Designing a minibinder for the flagellar protein FlgN

How can a small protein cover a long strip of nonpolar side chains while accommodating the charges along its edges? That is the problem posed by this largely helical site on FlgN from Bacillota.

Target sequence: MSVKQMAGQMPADNQQELRRIATEKLRLAKRFCELTAEQRAVISALPSEEAFVRMDALVKERQRCMDEFDRLSELATNLAIIESKATDGELRAISDELKTVLRDAAKLDTANKEALLAQREAMLKLIEQLKQGKQALGAYGRQGGSEAAFVDKNK

Starting binder, 65 residues: MISEPEYLKAVAKGDEETIRRYLEELAEAKKVLEKDDDDVDVDELFKAVNMVGRHDVREVLKEKR

Folding the sequences together gives this model.
Amino acid sequence: MSVKQMAGQMPADNQQELRRIATEKLRLAKRFCELTAEQRAVISALPSEEAFVRMDALVKERQRCMDEFDRLSELATNLAIIESKATDGELRAISDELKTVLRDAAKLDTANKEALLAQREAMLKLIEQLKQGKQALGAYGRQGGSEAAFVDKNK
Amino acid sequence: MISEPEYLKAVAKGDEETIRRYLEELAEAKKVLEKDDDDVDVDELFKAVNMVGRHDVREVLKEKR
Repeated sequence: MSVKQMAGQMPADNQQELRRIATEKLRLAKRFCELTAEQRAVISALPSEEAFVRMDALVKERQRCMDEFDRLSELATNLAIIESKATDGELRAISDELKTVLRDAAKLDTANKEALLAQREAMLKLIEQLKQGKQALGAYGRQGGSEAAFVDKNK
Repeated sequence: MISEPEYLKAVAKGDEETIRRYLEELAEAKKVLEKDDDDVDVDELFKAVNMVGRHDVREVLKEKR
């Protein structure tokens, strides 16, 4: 079996396989973006246990997309050694769309991180308010001293 | 790739080598995200998106430790 036979007879099949891989990567990237957008919706429900369970599931689904994307990228790299990048208009179009989807995912990730930090700040603020209210109640039990704010607010 | 929770643990322990590696990886990913589309490969971009988007939600929401 000669190397020349394999190299000479498979360029169209390699090009078709590259298109299949790129299409699959695009599907995975769109799924990744969808999962990232779903994380955004879950963040508002944290720290409920249901929201944590949902977030963990979304993280795992995203990881599966990333792992499969990496696997496909490795396959495409091996095939691309034989052919130049962007020799196929369809491959170029898919590549351009992939970059758009990935940049959208990055924007969503940035927004998710900001939302998560904002949720953390809100939780910390509530904890501090409860602590101050608990301290005020404890101080009131000290003796019959009056707290004008307590009387005025009746709460 | 060093995760954000691993970074936070390294900070708590004073593990300066891990801290430096994480910050270098994050800085590299941010440089990639700033490239024009004509200057960046899809796989390069994907790795950068993964680096900047890694969060351990439970670690982020933990109160000070």

All structures and outcomes here are computed predictions, untested by experiment. Each trial makes substitutions in the parent sequence, the best design so far, and is compared with it.

Trial 1. Might the F46W/H55K variant be expected to bind more poorly? Binder Phe46 rests on target Met66, Phe69 and Leu102, and His55 on target Lys113. Prediction: No; binding should be similar, and the parent stays. Trp46 adds target Phe32 and a hydrogen bond to Asp70, while Lys55 loses contact. Gain and loss may cancel.

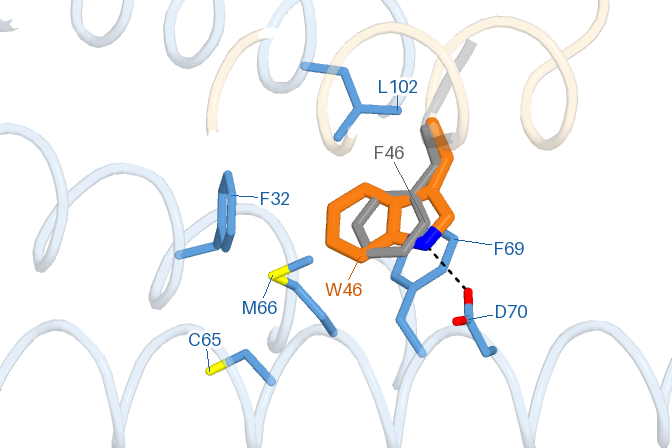
F46W beside target Phe32, Met66, Phe69 and Asp70, with the old side chain gray, the new one orange and target residues blue. Throughout, dashed lines are the polar contacts of just the one model drawn; the text counts only contacts that most of the models share.

Trial 2. Does D37A/L45F/L61Q bring about stronger predicted binding? Binder Asp37 forms a salt bridge with target Arg103, Leu45 lies against target Lys99, Leu102 and Arg103, and Leu61 meets target Leu46, Phe52, Leu116 and Arg120. Prediction: No, binding weakens greatly, and the variant is dropped. It has no reliable placement, so lost charge, added bulk and misplaced polarity all remain suspects.

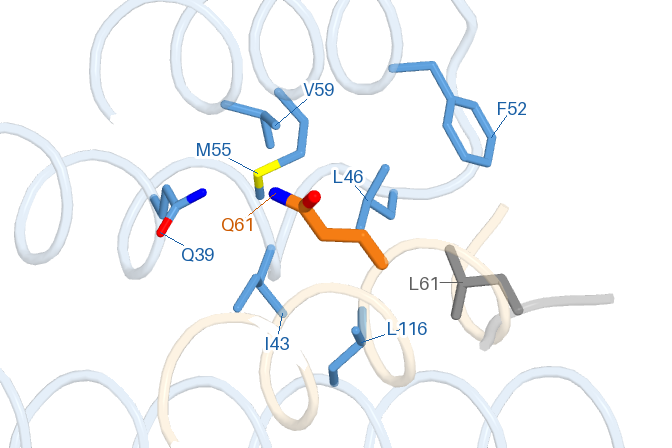
L61Q, overlaid on the parent's pose, near target Leu46, Phe52 and Leu116.

Trial 3. What's N50V/G53Q likely to do to binding? Binder Asn50 touches target Met66, while Gly53 grazes target Arg62 and Asp109. Prediction: Likely little, so the parent stands. Both new side chains reach target Phe32, and Gln53 hydrogen-bonds to Arg62. Lost salt bridges to target Lys113 and Asp56 may offset these gains.

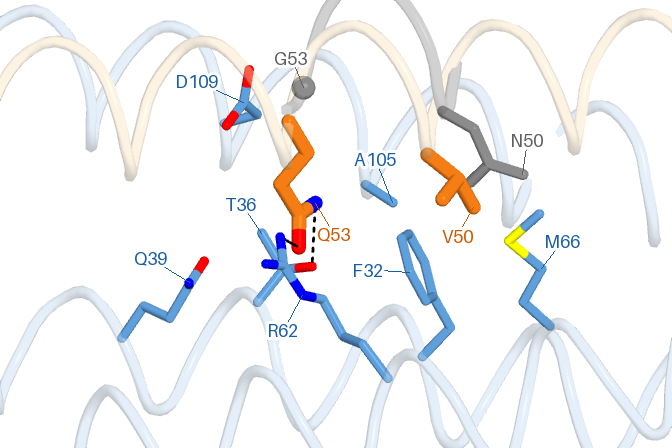
G53Q and N50V among target Phe32, Arg62, Met66 and Asp109.

Trial 4. Might the L33F/L45D/E63D variant be expected to bind more poorly? Binder Leu33 touches target Ala106 and hydrogen-bonds to Arg103 through its backbone. Binder Leu45 covers target Leu102, and Glu63 skims target Leu124. Prediction: Yes, far poorer binding is expected, and the parent stays. The model cannot place the variant convincingly. Burying Asp45's charge is a plausible but unisolated cause.

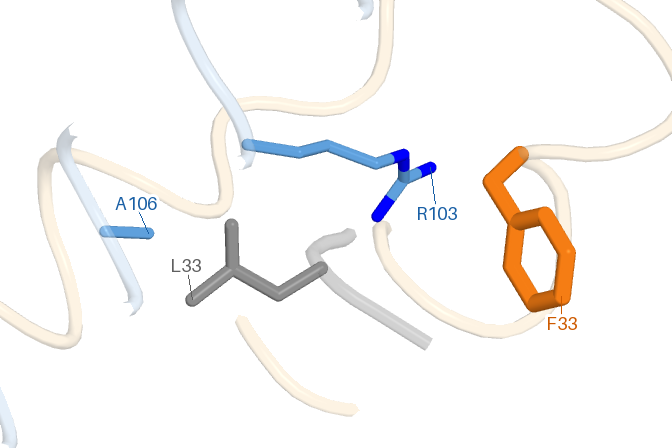
L33F, overlaid on the parent's pose, beside target Arg103 and Ala106.

Trial 5. Does P5E/D41T bring about stronger predicted binding? Binder Pro5 has no lasting target contact, and Asp41 only brushes target Lys99. Prediction: Yes, stronger binding results, and this becomes the parent. Neither new residue adds contacts. Elsewhere, binder Phe46, Lys47 and Val49 pick up target Phe32, Met66 and Ala105 respectively, while other contacts lapse. The benefit may be indirect.

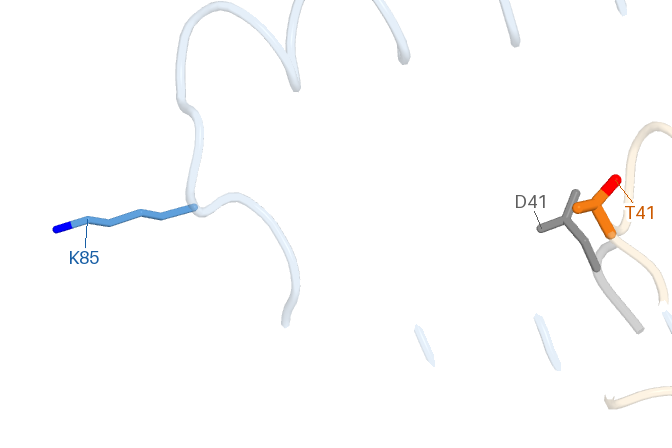
D41T shown with target Lys85.

Trial 6. What's V49L/N50E likely to do to binding? Binder Val49 sits against target Phe32, Ala105 and Ala106. Binder Asn50 now touches target Phe32 and Met66 and hydrogen-bonds to Gln63. Prediction: Likely diminish it, so neither substitution is kept. Leu49 retains the same partners, but Glu50 loses the hydrogen bond and approaches target Asp70. Repulsion or crowding could explain why the binder shifts.

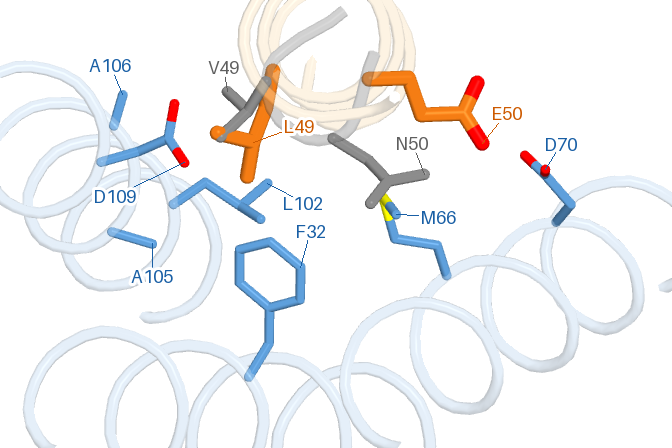
V49L and N50E near target Phe32, Met66, Asp70 and Ala106.

Trial 7. Might the L33Q/L61W variant be expected to bind more poorly? Binder Leu33 makes its backbone bond to target Arg103, and Leu61 nestles against target Phe52, Met55 and Leu116. Prediction: Yes, poorer binding is expected, and the parent stays. Gln33 keeps its bond and Trp61 spreads to target Pro47, Gln119 and Met123, but binder Asp56 loses its salt bridge to target Lys113. Broader contact need not mean better fit.

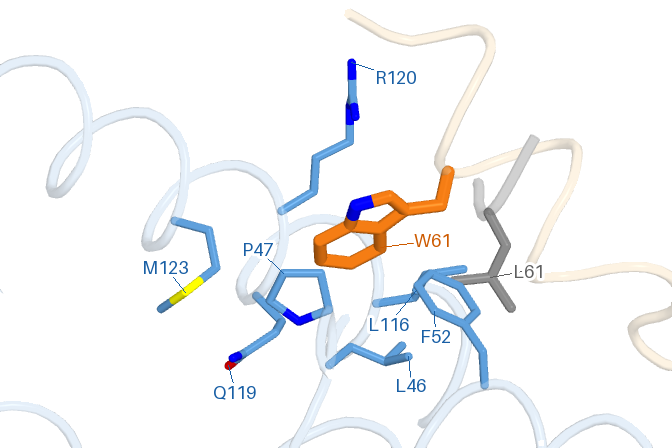
L61W among target Leu46, Pro47, Phe52, Leu116 and Met123.

Trial 8. Does N50I/E63K bring about stronger predicted binding? Binder Asn50 contacts target Phe32, Met66 and Gln63, while binder Glu63 lightly touches target Arg120. Prediction: No, binding weakens, and both are discarded. Ile50 keeps only Met66, Lys63 makes no stable contact, and binder Phe46 and Val49 leave target Phe32. Losing a hydrogen bond that Asn50 lacked in trial 3 may contribute.

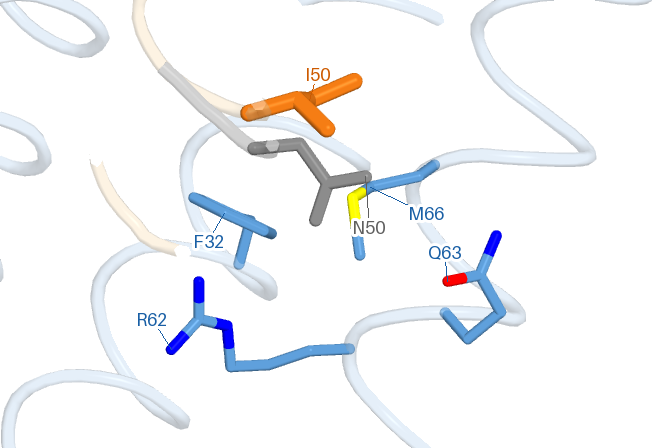
N50I beside target Phe32, Gln63 and Met66.

Trial 9. What's E4M/K47R/R65L likely to do to binding? Binder Lys47 leans on target Met66, whereas Glu4 and Arg65 have no persistent partners. Prediction: Likely enhance it, and all three carry forward. Arg47 keeps Met66 and adds a salt bridge to target Asp70, while Met4 and Leu65 stay unengaged. Arginine's longer reach may help, though its share is not isolated.

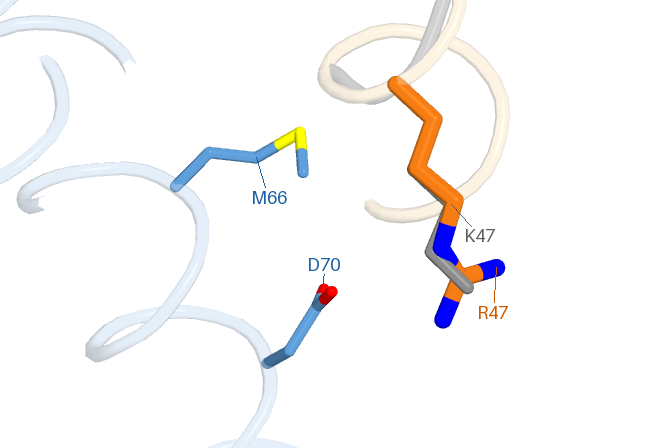
K47R with target Met66 and Asp70.

Trial 10. Might the D43Y/F46W variant be expected to bind more poorly? Binder Asp43 hydrogen-bonds to target Ser73 near the like-charged Asp70, and Phe46 contacts target Phe32, Met66, Phe69 and Leu102. Prediction: Yes, much poorer binding is expected, so the parent remains. Tyr43 disengages, Trp46 trades Phe32 for a hydrogen bond to Asp70, and the binder moves, breaking Arg47's salt bridge. Tryptophan was tolerated in trial 1, so Tyr43 or the changed parent may matter.

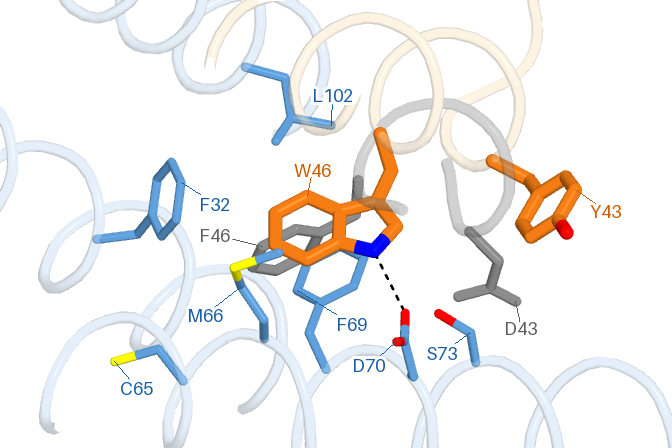
F46W and D43Y near target Phe32, Phe69, Asp70 and Ser73.

Trial 11. Does L8E/K64M bring about stronger predicted binding? Binder Leu8 has no regular partner, and Lys64 touches target Phe52. Prediction: Yes, stronger binding results, giving a new parent. Glu8 stays free, while Met64 settles among target Leu46, Phe52, Gln119, Arg120 and Met123. An uncharged, flexible chain probably suits this largely nonpolar patch, although Glu8 could help indirectly.

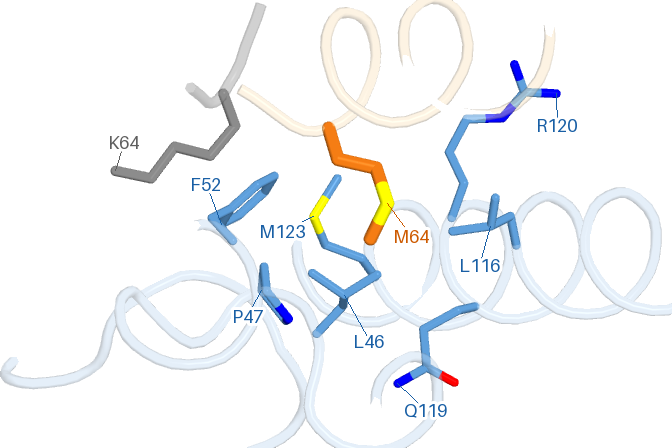
K64M, with the old binder overlaid on the new pose, among target Leu46, Phe52, Arg120 and Met123.

Trial 12. What's V32H/F46L/N50L likely to do to binding? Binder Val32 grazes target Arg103, while Phe46 and Asn50 share target Phe32 and Met66. Prediction: Likely diminish it sharply, so the parent stays. His32 remains peripheral, Leu46 reaches only target Phe69 and Leu102, and Leu50 cannot hydrogen-bond to target Gln63. Lost ring packing and the missing bond may both count.

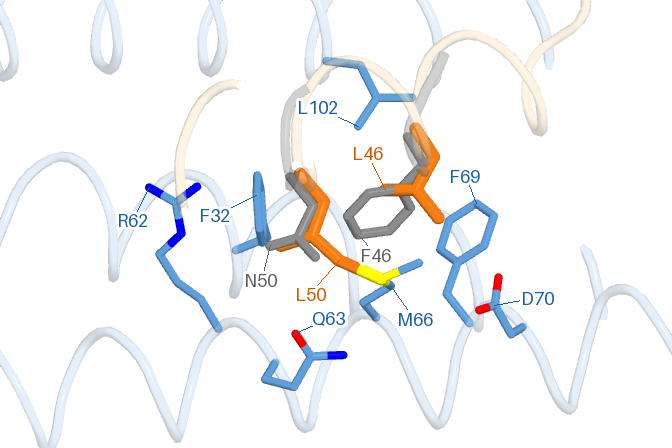
F46L and N50L among target Phe32, Gln63, Met66 and Phe69.

Trial 13. Might the L61M/E63D variant be expected to bind more poorly? Binder Leu61 touches target Leu46 and Phe52, and Glu63 forms a salt bridge with target Arg120. Prediction: No; binding should be similar, leaving the parent in place. Met61 exchanges Leu46 for target Met55, and Asp63 keeps the bridge. Preserving each position's chemistry seems sufficient.

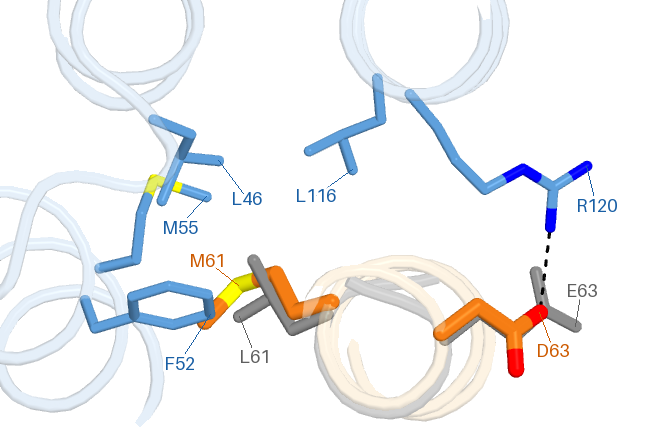
L61M and E63D near target Phe52, Met55 and Arg120.

Trial 14. Does R47F/R54L bring about stronger predicted binding? Binder Arg47 contacts target Met66 and Asp70, while Arg54 lies on target Val59 and hydrogen-bonds to Gln63. Prediction: No; binding roughly matches the parent, which stays. Phe47 and Leu54 keep Met66 and Val59 but give up the polar links. Nonpolar packing may compensate, suggesting that Arg47's bridge is dispensable.

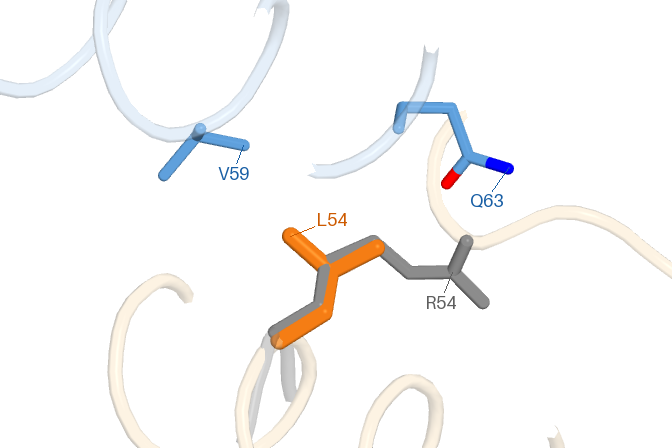
R54L beside target Val59 and Gln63.

Trial 15. What's D43R/F46E likely to do to binding? Binder Asp43 hydrogen-bonds to target Ser73, and Phe46 spans target Phe32, Met66, Phe69 and Leu102. Prediction: Likely diminish it, and the variant is set aside. Arg43 finds a salt bridge with target Glu74, but Glu46 loses Phe32 and Met66 and lies near target Asp70. An acid in this oily spot probably costs more than the bridge returns.

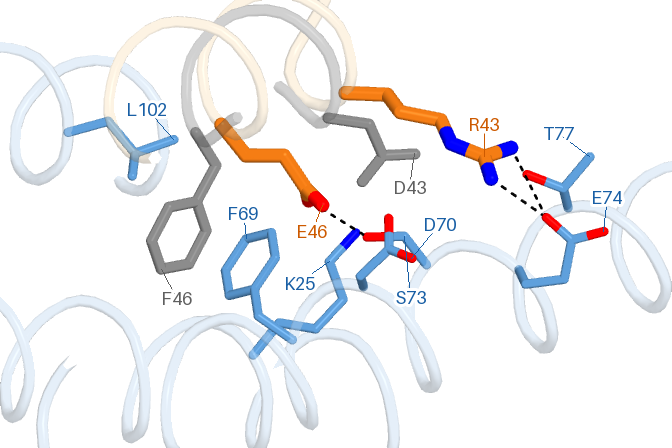
F46E and D43R near target Phe69, Asp70, Ser73 and Glu74.

Trial 16. Might the V49S/R54K variant be expected to bind more poorly? Binder Val49 meets target Phe32, Ala105 and Ala106, and Arg54 meets target Val59 and Gln63. Prediction: No; binding should be similar, and the parent is retained. Lys54 keeps both partners, while Ser49 makes only glancing contacts. Filling this space tightly appears unnecessary.

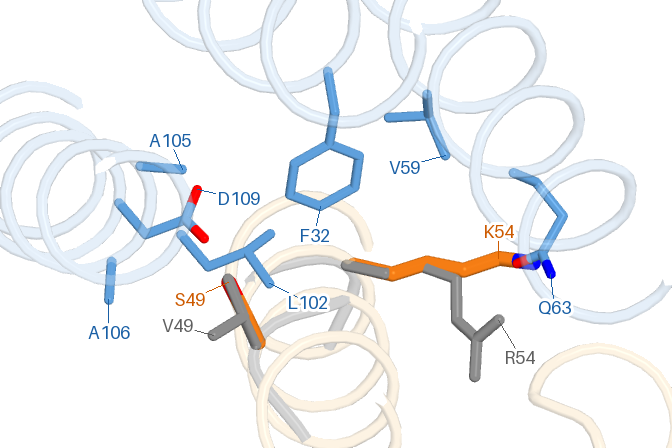
V49S and R54K with target Phe32, Val59, Gln63 and Ala106.

Trial 17. Does L45M/V49F bring about stronger predicted binding? Binder Leu45 lies along target Lys99, Leu102 and Arg103, and Val49 faces target Phe32, Ala105 and Ala106. Prediction: No, binding weakens greatly, so the parent stays. Met45 loses Lys99, Phe49 extends to target Asp109, and binder Leu33, Lys35 and Asp37 lose their backbone bonds to target Arg103 and Lys99. The bulky ring may pry this region away, though Met45 could share responsibility.

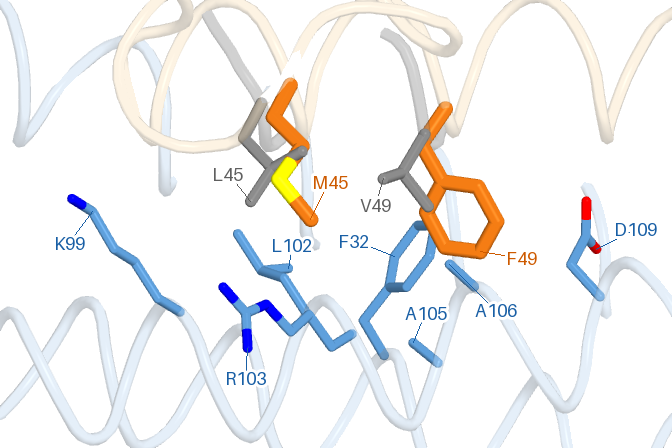
V49F and L45M among target Phe32, Lys99, Arg103 and Asp109.

The best design comes from trial 11 and carries E4M, P5E, L8E, D41T, K47R, K64M and R65L. Its interface is modelled with confidence, and its predicted binding is far better than the starting binder's.

Final sequence: MISMEEYEKAVAKGDEETIRRYLEELAEAKKVLEKDDDDVTVDELFRAVNMVGRHDVREVLKEML

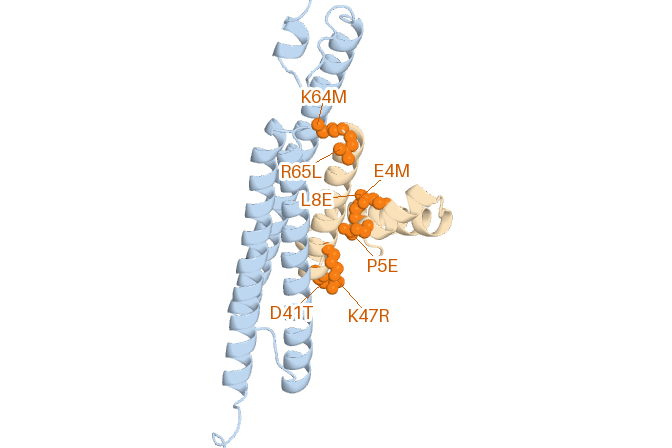
The final complex, with the target pale blue, the binder pale orange and side chains that differ from the start as orange spheres.

What does this target want? The predictions favor a helix with nonpolar binder Val42, Leu45 and Phe46 covering the surface around target Phe69 and Leu102. Ahead of it, binder Leu33, Lys35, Asp37 and Val40 offer backbone hydrogen bonds to target Lys99 and Arg103. Farther along, binder Val57, Val60, Leu61 and Met64 cover the patch around target Phe52 and Leu116, with methionine also acceptable at 61.

On the binder, the predictions also favor an aromatic ring at 46, a small side chain at 49, asparagine at 50 for target Gln63, and an acid at 63 for target Arg120. Positions 47 and 54 accept basic or nonpolar chains. They argue against replacing Leu45, putting acids at 46 or 50 near target Asp70, and adding bulk at 49 or 61, though each of these lessons rests on substitutions made in combination.